How does a binder grip a surface where greasy side chains sit right beside charged and polar ones? It has to cover the former without stranding the latter away from water. The site here, on a pyridoxamine 5'-phosphate oxidase N-terminal domain-containing protein from a Chloroflexota bacterium, poses that problem across helices and loops. The binder is a 118-residue nanobody. All structures and outcomes are predictions from modelled complexes, not measurements.

Target sequence: MIKLTPEIQKYVNNALSDGFPMILCSVDEDNKPSLTYYGSTQVHRNDELAIWVRNPNSGTLNRIANNQNVALLYRNIPEHLGWQFHGRAIIVTDPEVALNIYNNSPKLERDRDPEMLGKALIIELDSVTGRNVEMKR

Starting nanobody: QVQLVESGGGLVQAGGSLRLSCAASGSISDIRHMGWYRQAPGKQRDFLAVITKRGRALYADSVKGRFTISRDNAKNTAYLQMNSLKVEDTAVYYCAAIGPDGRKFNYWGQGTQVTVSS

Structure prediction before any mutation:
Amino acid sequence: MIKLTPEIQKYVNNALSDGFPMILCSVDEDNKPSLTYYGSTQVHRNDELAIWVRNPNSGTLNRIANNQNVALLYRNIPEHLGWQFHGRAIIVTDPEVALNIYNNSPKLERDRDPEMLGKALIIELDSVTGRNVEMKR
Amino acid sequence: QVQLVESGGGLVQAGGSLRLSCAASGSISDIRHMGWYRQAPGKQRDFLAVITKRGRALYADSVKGRFTISRDNAKNTAYLQMNSLKVEDTAVYYCAAIGPDGRKFNYWGQGTQVTVSS
Repeated sequence: MIKLTPEIQKYVNNALSDGFPMILCSVDEDNKPSLTYYGSTQVHRNDELAIWVRNPNSGTLNRIANNQNVALLYRNIPEHLGWQFHGRAIIVTDPEVALNIYNNSPKLERDRDPEMLGKALIIELDSVTGRNVEMKR
Repeated sequence: QVQLVESGGGLVQAGGSLRLSCAASGSISDIRHMGWYRQAPGKQRDFLAVITKRGRALYADSVKGRFTISRDNAKNTAYLQMNSLKVEDTAVYYCAAIGPDGRKFNYWGQGTQVTVSS
């Protein structure tokens, strides 16, 4: 069962403002991984993360359309925190859900996409691992 | 502080049209998006549409093609043109706005009643 703790939710939701933007790994159809920083990474539900992808032509969106499997990494060396998240990414089509993810994104991210040209992702989590943390769906 | 005032509600026959207006006043330079929601008796407030400062609009599927959001930045006013109205569109319609620092719609109007009769 995946249930993000209040501690994980706090650090994920503040990752950009704390100076530790999270990294997303996505995989293309030739099994080549790509790593991208997403400062908008946020908690969506107790078992879901979300991202506002500012560039609607992002390679991340193209990769996810063919292979939903993703990983995310959180690392905060001063606090001795680290978590790896695995899940399946879904491009959001519901306009209200997408608007809410945009609005919950950090101001710095929203200022870089003031016209909401991007797209929202939801990541349905399958595992969370880290120091003294192990959760599986 | 931003104040929003809706107008243009009323009684209309099914198949008819109404145009709602939402005039913004106060610290209006703080407004980025303006939107419309509605709430029928006993139901949760439903998202209808949102419009950005430069006019990009997004719509709920239930109203796409029938409703059009627009805005006139010179008048600080958002509009909702509602066509092909149905009895199920009967609700109180709310204007909403959000500024650059808000993580949700912070400013809400008092609402205007729209009643669609068969």

Numbering is sequential along each chain and follows no antibody scheme. At the start, the nanobody's framework and three binding loops, CDR1 to CDR3, meet the target between Pro95 and Leu117. Each round mutates the running best nanobody, and mutations carry forward only when the prediction improves.

## Round 1: Position 33

For the histidine 33 to phenylalanine variant, the interface is predicted to bind better. In CDR1, histidine rests against the target's Met116, while phenylalanine also reaches Leu99 and Tyr102. A nonpolar ring plausibly suits this hydrophobic patch better. Binder Leu58 joins in on Met116, though binder Phe47 leaves Leu99 and Gly102 loses a backbone hydrogen bond to target Arg110. Phe33 carries forward.

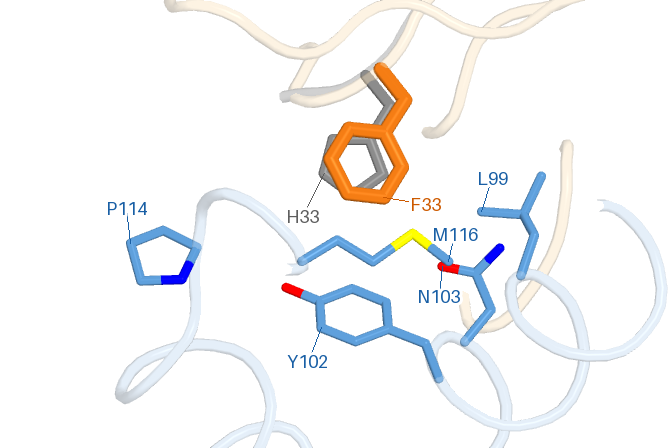
Histidine 33 to phenylalanine beside target Leu99, Tyr102 and Met116, with the old side chain gray, the new one orange and target residues blue. Each close-up shows one of several predicted models, with close polar atoms joined by dashes; the text follows the consensus of the predictions, so the two can differ.

## Round 2: Positions 98, 103 and 105

Relative to the running best, isoleucine 98 to valine, arginine 103 to lysine and phenylalanine 105 to tryptophan make the predicted interaction weaker. Among these CDR3 residues, position 98 still grazes target Asn103 and position 105 still lies against target Leu99. Lysine, however, only brushes target Asn104, where arginine sits snugly. That looser fit may matter, but the mutations are not separated.

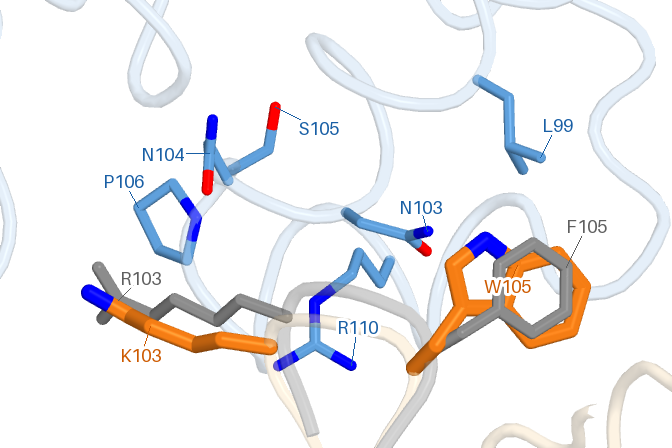
Arginine 103 to lysine and phenylalanine 105 to tryptophan, with target Leu99, Asn104 and Arg110.

## Round 3: Positions 33, 50 and 103

Phenylalanine 33 to alanine, valine 50 to phenylalanine and arginine 103 to asparagine appear in the model to compromise binding severely. No reliable bound arrangement emerges, so explanations rest on the old contacts. Alanine removes the ring from the hydrophobic patch, phenylalanine in CDR2 may crowd target Leu99, and asparagine may fall short of target Asn104.

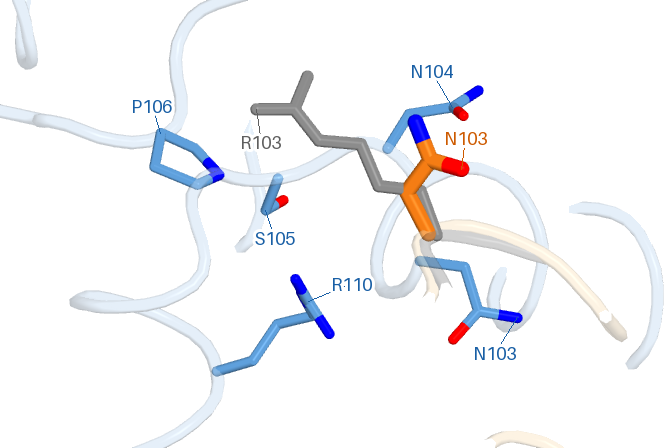
Arginine 103 to asparagine, with target Asn103, Asn104 and Arg110.

## Round 4: Positions 33, 59 and 101

The predicted consequence of phenylalanine 33 to tyrosine, tyrosine 59 to lysine and aspartate 101 to glutamate is weakened binding. Tyr33 keeps the target's Tyr102 and Met116 but loses Leu99, perhaps because its hydroxyl fits poorly there. Position 59 in CDR2 skims target Pro95 either way, and Glu101 in CDR3 settles against target Lys107. The lost leucine contact is a suspect, though not a proven cause.

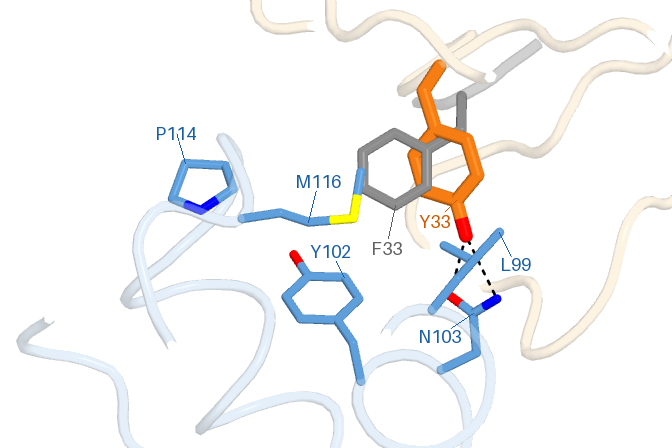
Phenylalanine 33 to tyrosine, with target Leu99, Tyr102 and Met116.

## Round 5: Position 52

With threonine 52 to alanine, modelled target engagement is reduced. This CDR2 threonine hydrogen-bonds to target Glu115, whereas alanine can only lean on it. The backbones of binder Gly55 and Arg56 pick up bonds to Glu115, but Arg56 loses its bond to the target's Met116 backbone and binder Phe33 slips off Leu99. The hydroxyl seems both to satisfy the glutamate and to keep nearby contacts aligned.

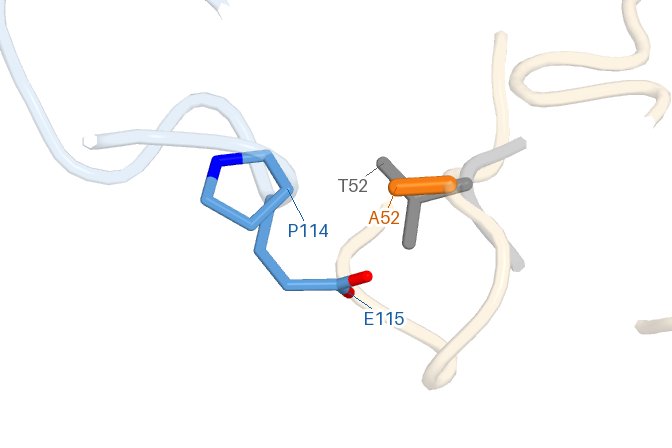
Threonine 52 to alanine, with target Pro114 and Glu115.

## Round 6: Position 56

For the arginine 56 to asparagine variant, the interface is expected to bind worse. Arginine reaches from CDR2 to hydrogen-bond with the target's Met116 backbone and lie against Leu117. Asparagine trades both for a hydrogen bond to Glu115. A long side chain, polar at the tip and greasy along the stem, seems to serve this loop better.

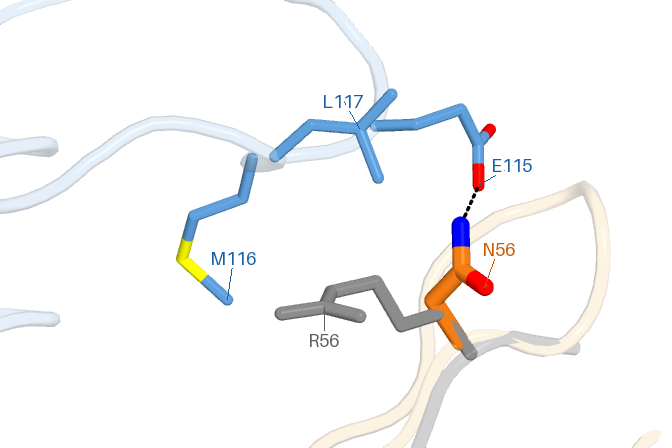
Arginine 56 to asparagine, with target Glu115, Met116 and Leu117.

## Round 7: Positions 50, 54 and 56

Valine 50 to arginine, arginine 54 to asparagine and arginine 56 to glycine make the computed interaction far weaker than the running best's. The model cannot place this CDR2 variant with confidence. Likely strains include a bulky charge facing target Leu99, a shorter side chain beside Glu115, and nothing left to reach Met116 and Leu117.

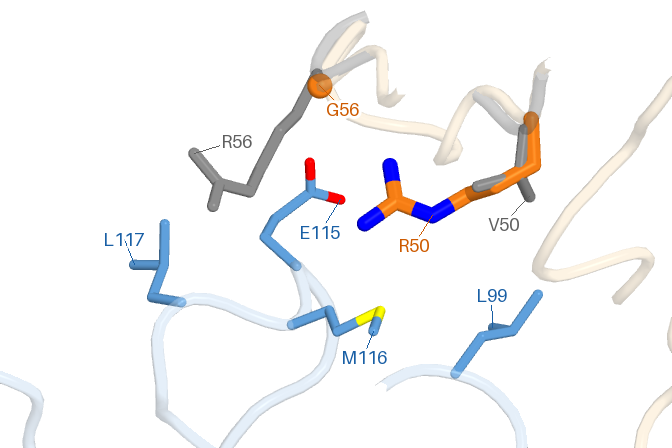
Valine 50 to arginine and arginine 56 to glycine, laid onto the earlier design's pose, with target Leu99, Glu115, Met116 and Leu117.

## Round 8: Positions 54, 102 and 105

Arginine 54 to lysine, glycine 102 to alanine and phenylalanine 105 to tryptophan appear to boost predicted binding. Lys54 keeps its backbone hydrogen bond and packing with target Glu115, Ala102 remains at the fringe, and Trp105 still covers target Leu99. Binder Ile98 closes on target Asn103, while binder Arg32 loses its salt bridge to target Asp111. These modest shifts do not clearly explain the gain. All three mutations carry forward, including the tryptophan that accompanied a loss in round 2.

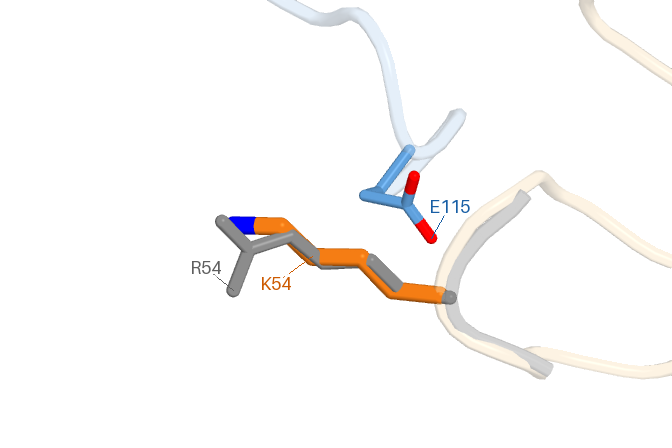
Arginine 54 to lysine, with target Glu115.

## Round 9: Positions 30, 53 and 58

The computed consequence of aspartate 30 to serine, lysine 53 to arginine and leucine 58 to isoleucine is weakened binding. Position 30 in CDR1 stays clear of the target. In CDR2, position 53 still grazes Glu115 and position 58 still meets Pro95 and Met116. Binder Asp101 loses a salt bridge that the running best makes to target Lys107, but the mutated residues' own contacts offer no explanation.

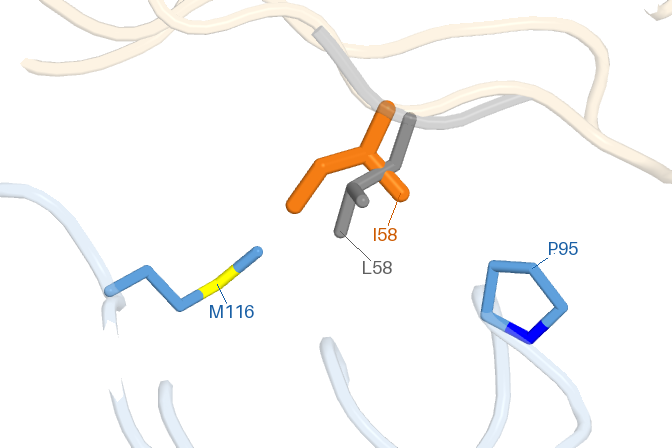
Leucine 58 to isoleucine, with target Pro95 and Met116.

## Round 10: Position 103

With arginine 103 to lysine, predicted target engagement is reduced. Despite the like charge of target Arg110 nearby, arginine lies against the target's Asn103 and Asn104 and hydrogen-bonds to the Asn104 backbone. Lysine keeps only Asn103, and binder Ile98 loses its hold on that residue. In this version of CDR3, arginine's broad tip seems to fit the asparagines better.

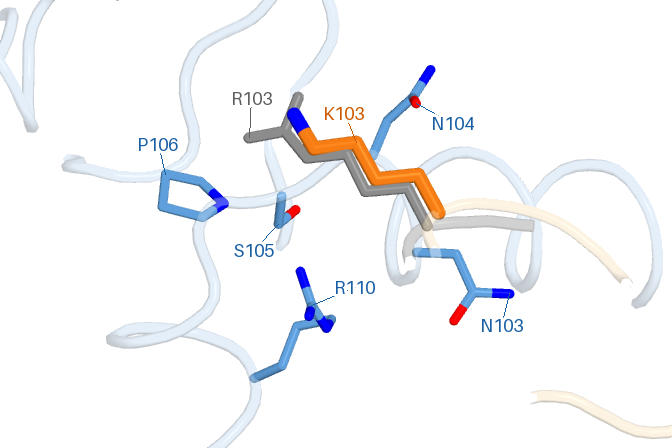
Arginine 103 to lysine, with target Asn103, Asn104 and Arg110.

## Round 11: Positions 33, 54 and 102

For the variant combining phenylalanine 33 to leucine, lysine 54 to arginine and alanine 102 to serine, the modelled interface binds about the same. Leu33 touches only target Met116, Arg54 holds Glu115 as lysine does, and Ser102 stays peripheral. Binder Trp105, Ile98 and Asp101 lose contacts, but binder Phe47 returns to target Leu99 and Arg32 meets target Arg110. Such repacking may offset the missing ring. The running best stands.

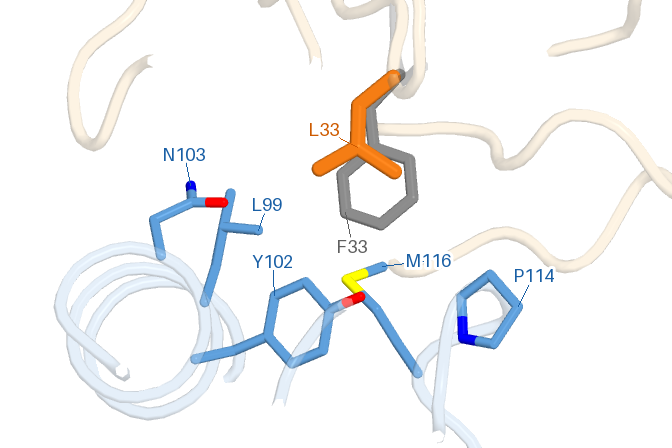
Phenylalanine 33 to leucine, with target Leu99, Tyr102 and Met116.

## Round 12: Positions 99, 100 and 103

Relative to the running best, glycine 99 to threonine, proline 100 to aspartate and arginine 103 to lysine make the predicted interaction stronger. Thr99 makes no lasting target contact. Asp100 keeps the backbone hydrogen bond to target Arg110 and brings a negative charge that may suit it. Lys103 now reaches both target asparagines, unlike in round 10, suggesting that its CDR3 neighbours govern its fit. Binder Arg32 settles against Arg110, and the gain comes despite binder Asp101 losing its salt bridge to target Lys107. All three mutations carry forward.

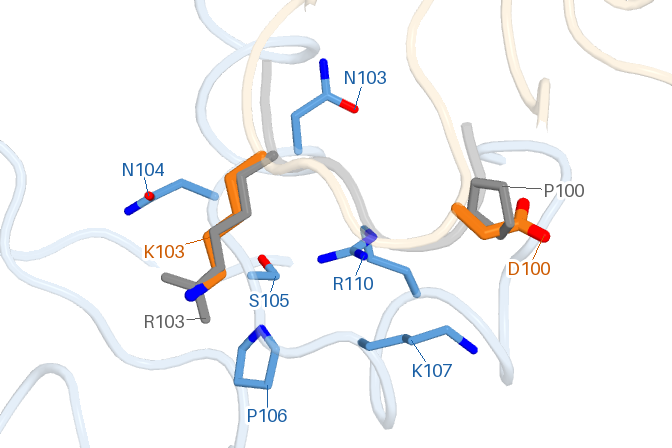
Arginine 103 to lysine and proline 100 to aspartate, with target Asn103, Asn104, Lys107 and Arg110.

## Round 13: Positions 32, 100 and 102

Arginine 32 to glutamine, aspartate 100 to glutamate and alanine 102 to tryptophan appear in the model to compromise binding greatly. In CDR1, Arg32 hydrogen-bonds to target Asn103 and lies along Arg110; glutamine bonds instead to target Tyr102 and the Pro114 backbone. Glu100 keeps its backbone bond, and Trp102 merely brushes Arg110 for all its bulk. Binder Arg56, Ile98 and Lys103 each lose a contact, suggesting a broad disturbance that cannot be pinned on one mutation.

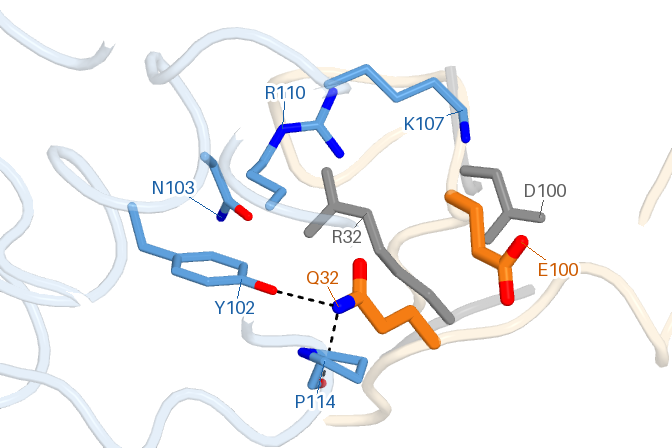
Arginine 32 to glutamine and aspartate 100 to glutamate, with target Tyr102, Asn103, Arg110 and Pro114.

## Round 14: Position 58

The expected consequence of leucine 58 to isoleucine is preserved binding. Leucine touches target Met116, whereas isoleucine touches Pro95. One hydrophobic contact replaces another, apparently an even trade, and leucine stays.

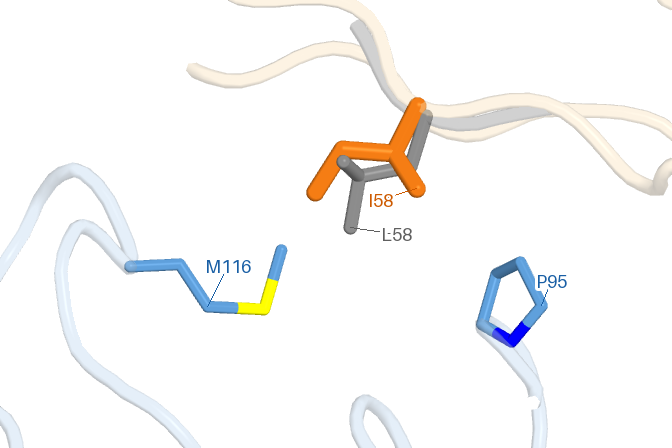
Leucine 58 to isoleucine, with target Pro95 and Met116.

## Round 15: Positions 56, 98 and 100

With arginine 56 to glutamate, isoleucine 98 to alanine and aspartate 100 to valine, computed target engagement falls sharply. No trustworthy complex results. Glutamate cannot donate arginine's hydrogen bonds to the target's Glu115 and Met116 backbone, and may be repelled by Glu115. Alanine probably falls short of target Asn103, and valine removes the negative charge near Arg110. Any of these could contribute.

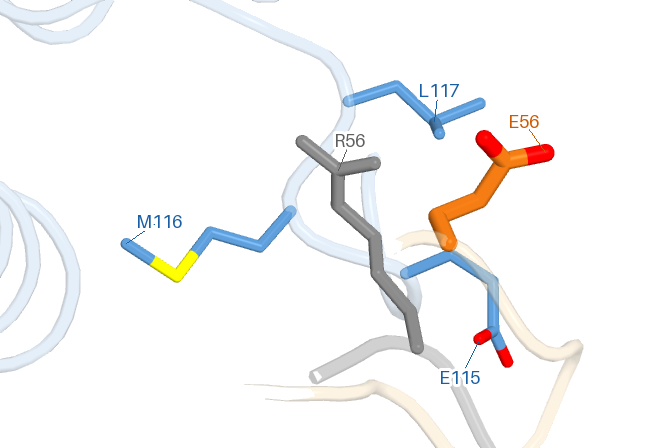
Arginine 56 to glutamate, with target Glu115, Met116 and Leu117.

## Round 16: Position 28

For the isoleucine 28 to threonine variant, the interface is predicted to bind much as before. Neither side chain at this CDR1 position keeps contact with the target, which probably explains why the added polarity goes unnoticed.

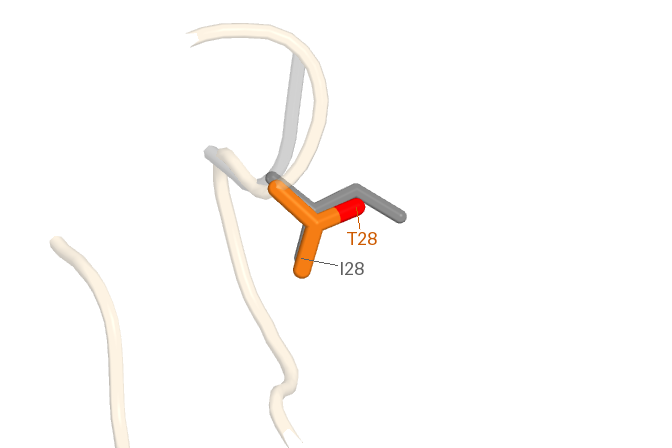
Isoleucine 28 to threonine, with no target residue close enough to draw.

## Round 17: Position 30

Aspartate 30 to serine makes the modelled interaction neither stronger nor weaker. Neither residue has a steady partner on the target. Since this mutation and isoleucine at 58 are each neutral alone, round 9's loss may reflect arginine at 53, the combination or the earlier background.

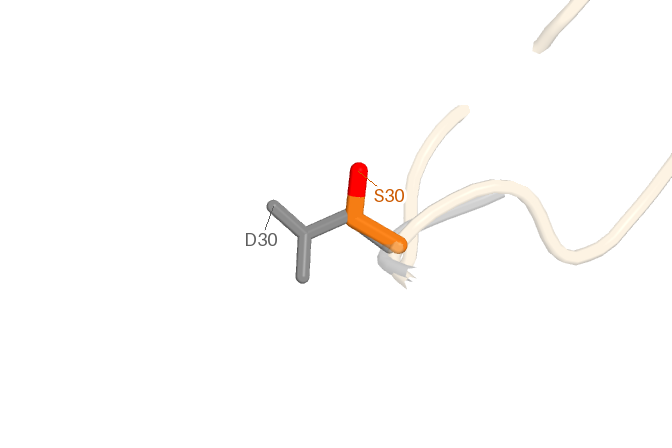
Aspartate 30 to serine, with no target residue close enough to draw.

## Round 18: Position 101

Aspartate 101 to glutamate appears neutral for predicted binding. Aspartate skims the target's Lys107 and Arg110, and the longer glutamate rests against Lys107. The closer contact brings no clear benefit, perhaps because water competes for these charges, so aspartate stays.

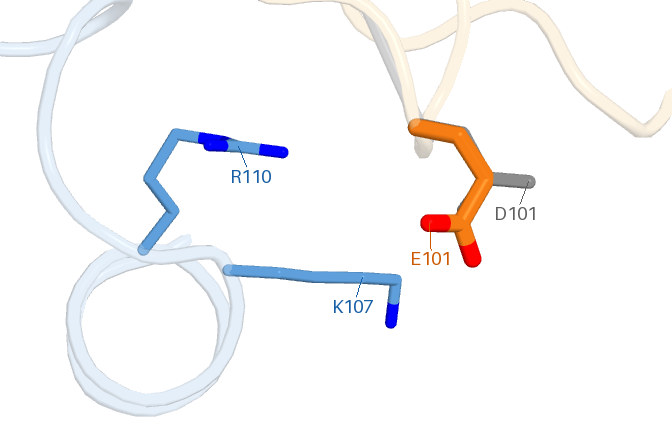
Aspartate 101 to glutamate, with target Lys107 and Arg110.

## What the target wants

The best design is the one from round 12, carrying Phe33, Lys54, Thr99, Asp100, Ala102, Lys103 and Trp105. Its modelled interface is confident, and it is predicted to bind far better than the starting nanobody.

Final sequence: QVQLVESGGGLVQAGGSLRLSCAASGSISDIRFMGWYRQAPGKQRDFLAVITKKGRALYADSVKGRFTISRDNAKNTAYLQMNSLKVEDTAVYYCAAITDDAKKWNYWGQGTQVTVSS

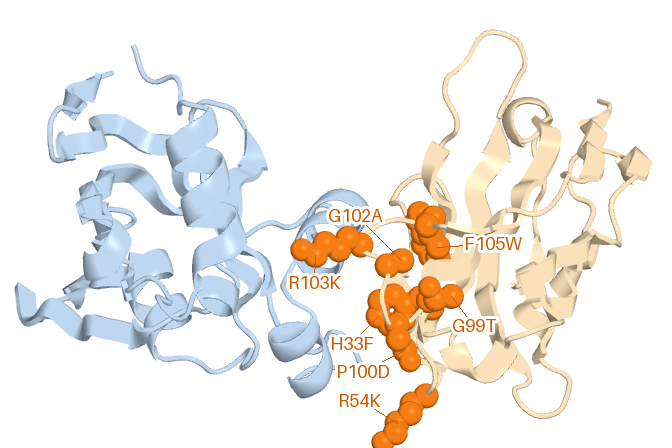
The whole final complex, with the target pale blue, the binder pale orange and the side chains that differ from the start as orange spheres.

The predictions favor nonpolar cover for the target's Leu99, Tyr102 and Met116. Phenylalanine at binder position 33 has the clearest support, alongside valine at 50, leucine or isoleucine at 58 and an aromatic at 105. For the target loop from Glu115 to Leu117, they favor threonine's hydroxyl at binder position 52, a long basic residue at 54 and arginine at 56.

The target's Asn103, Asn104 and Arg110 are met by binder Arg32, Ile98, the backbone at 100 and a long basic residue at 103. Lysine is favored there only in company with Thr99 and Asp100, so these are best kept as a set. Binder positions 28 and 30 tolerate the swaps tried, and 101 accepts either acid.

The predictions argue against removing the hydroxyl at 52 or shortening Arg56. More tentatively, since the evidence comes from combined mutations, they disfavor alanine or tyrosine at 33, bulk at 50 or 102, an acid at 56, and giving up Arg32.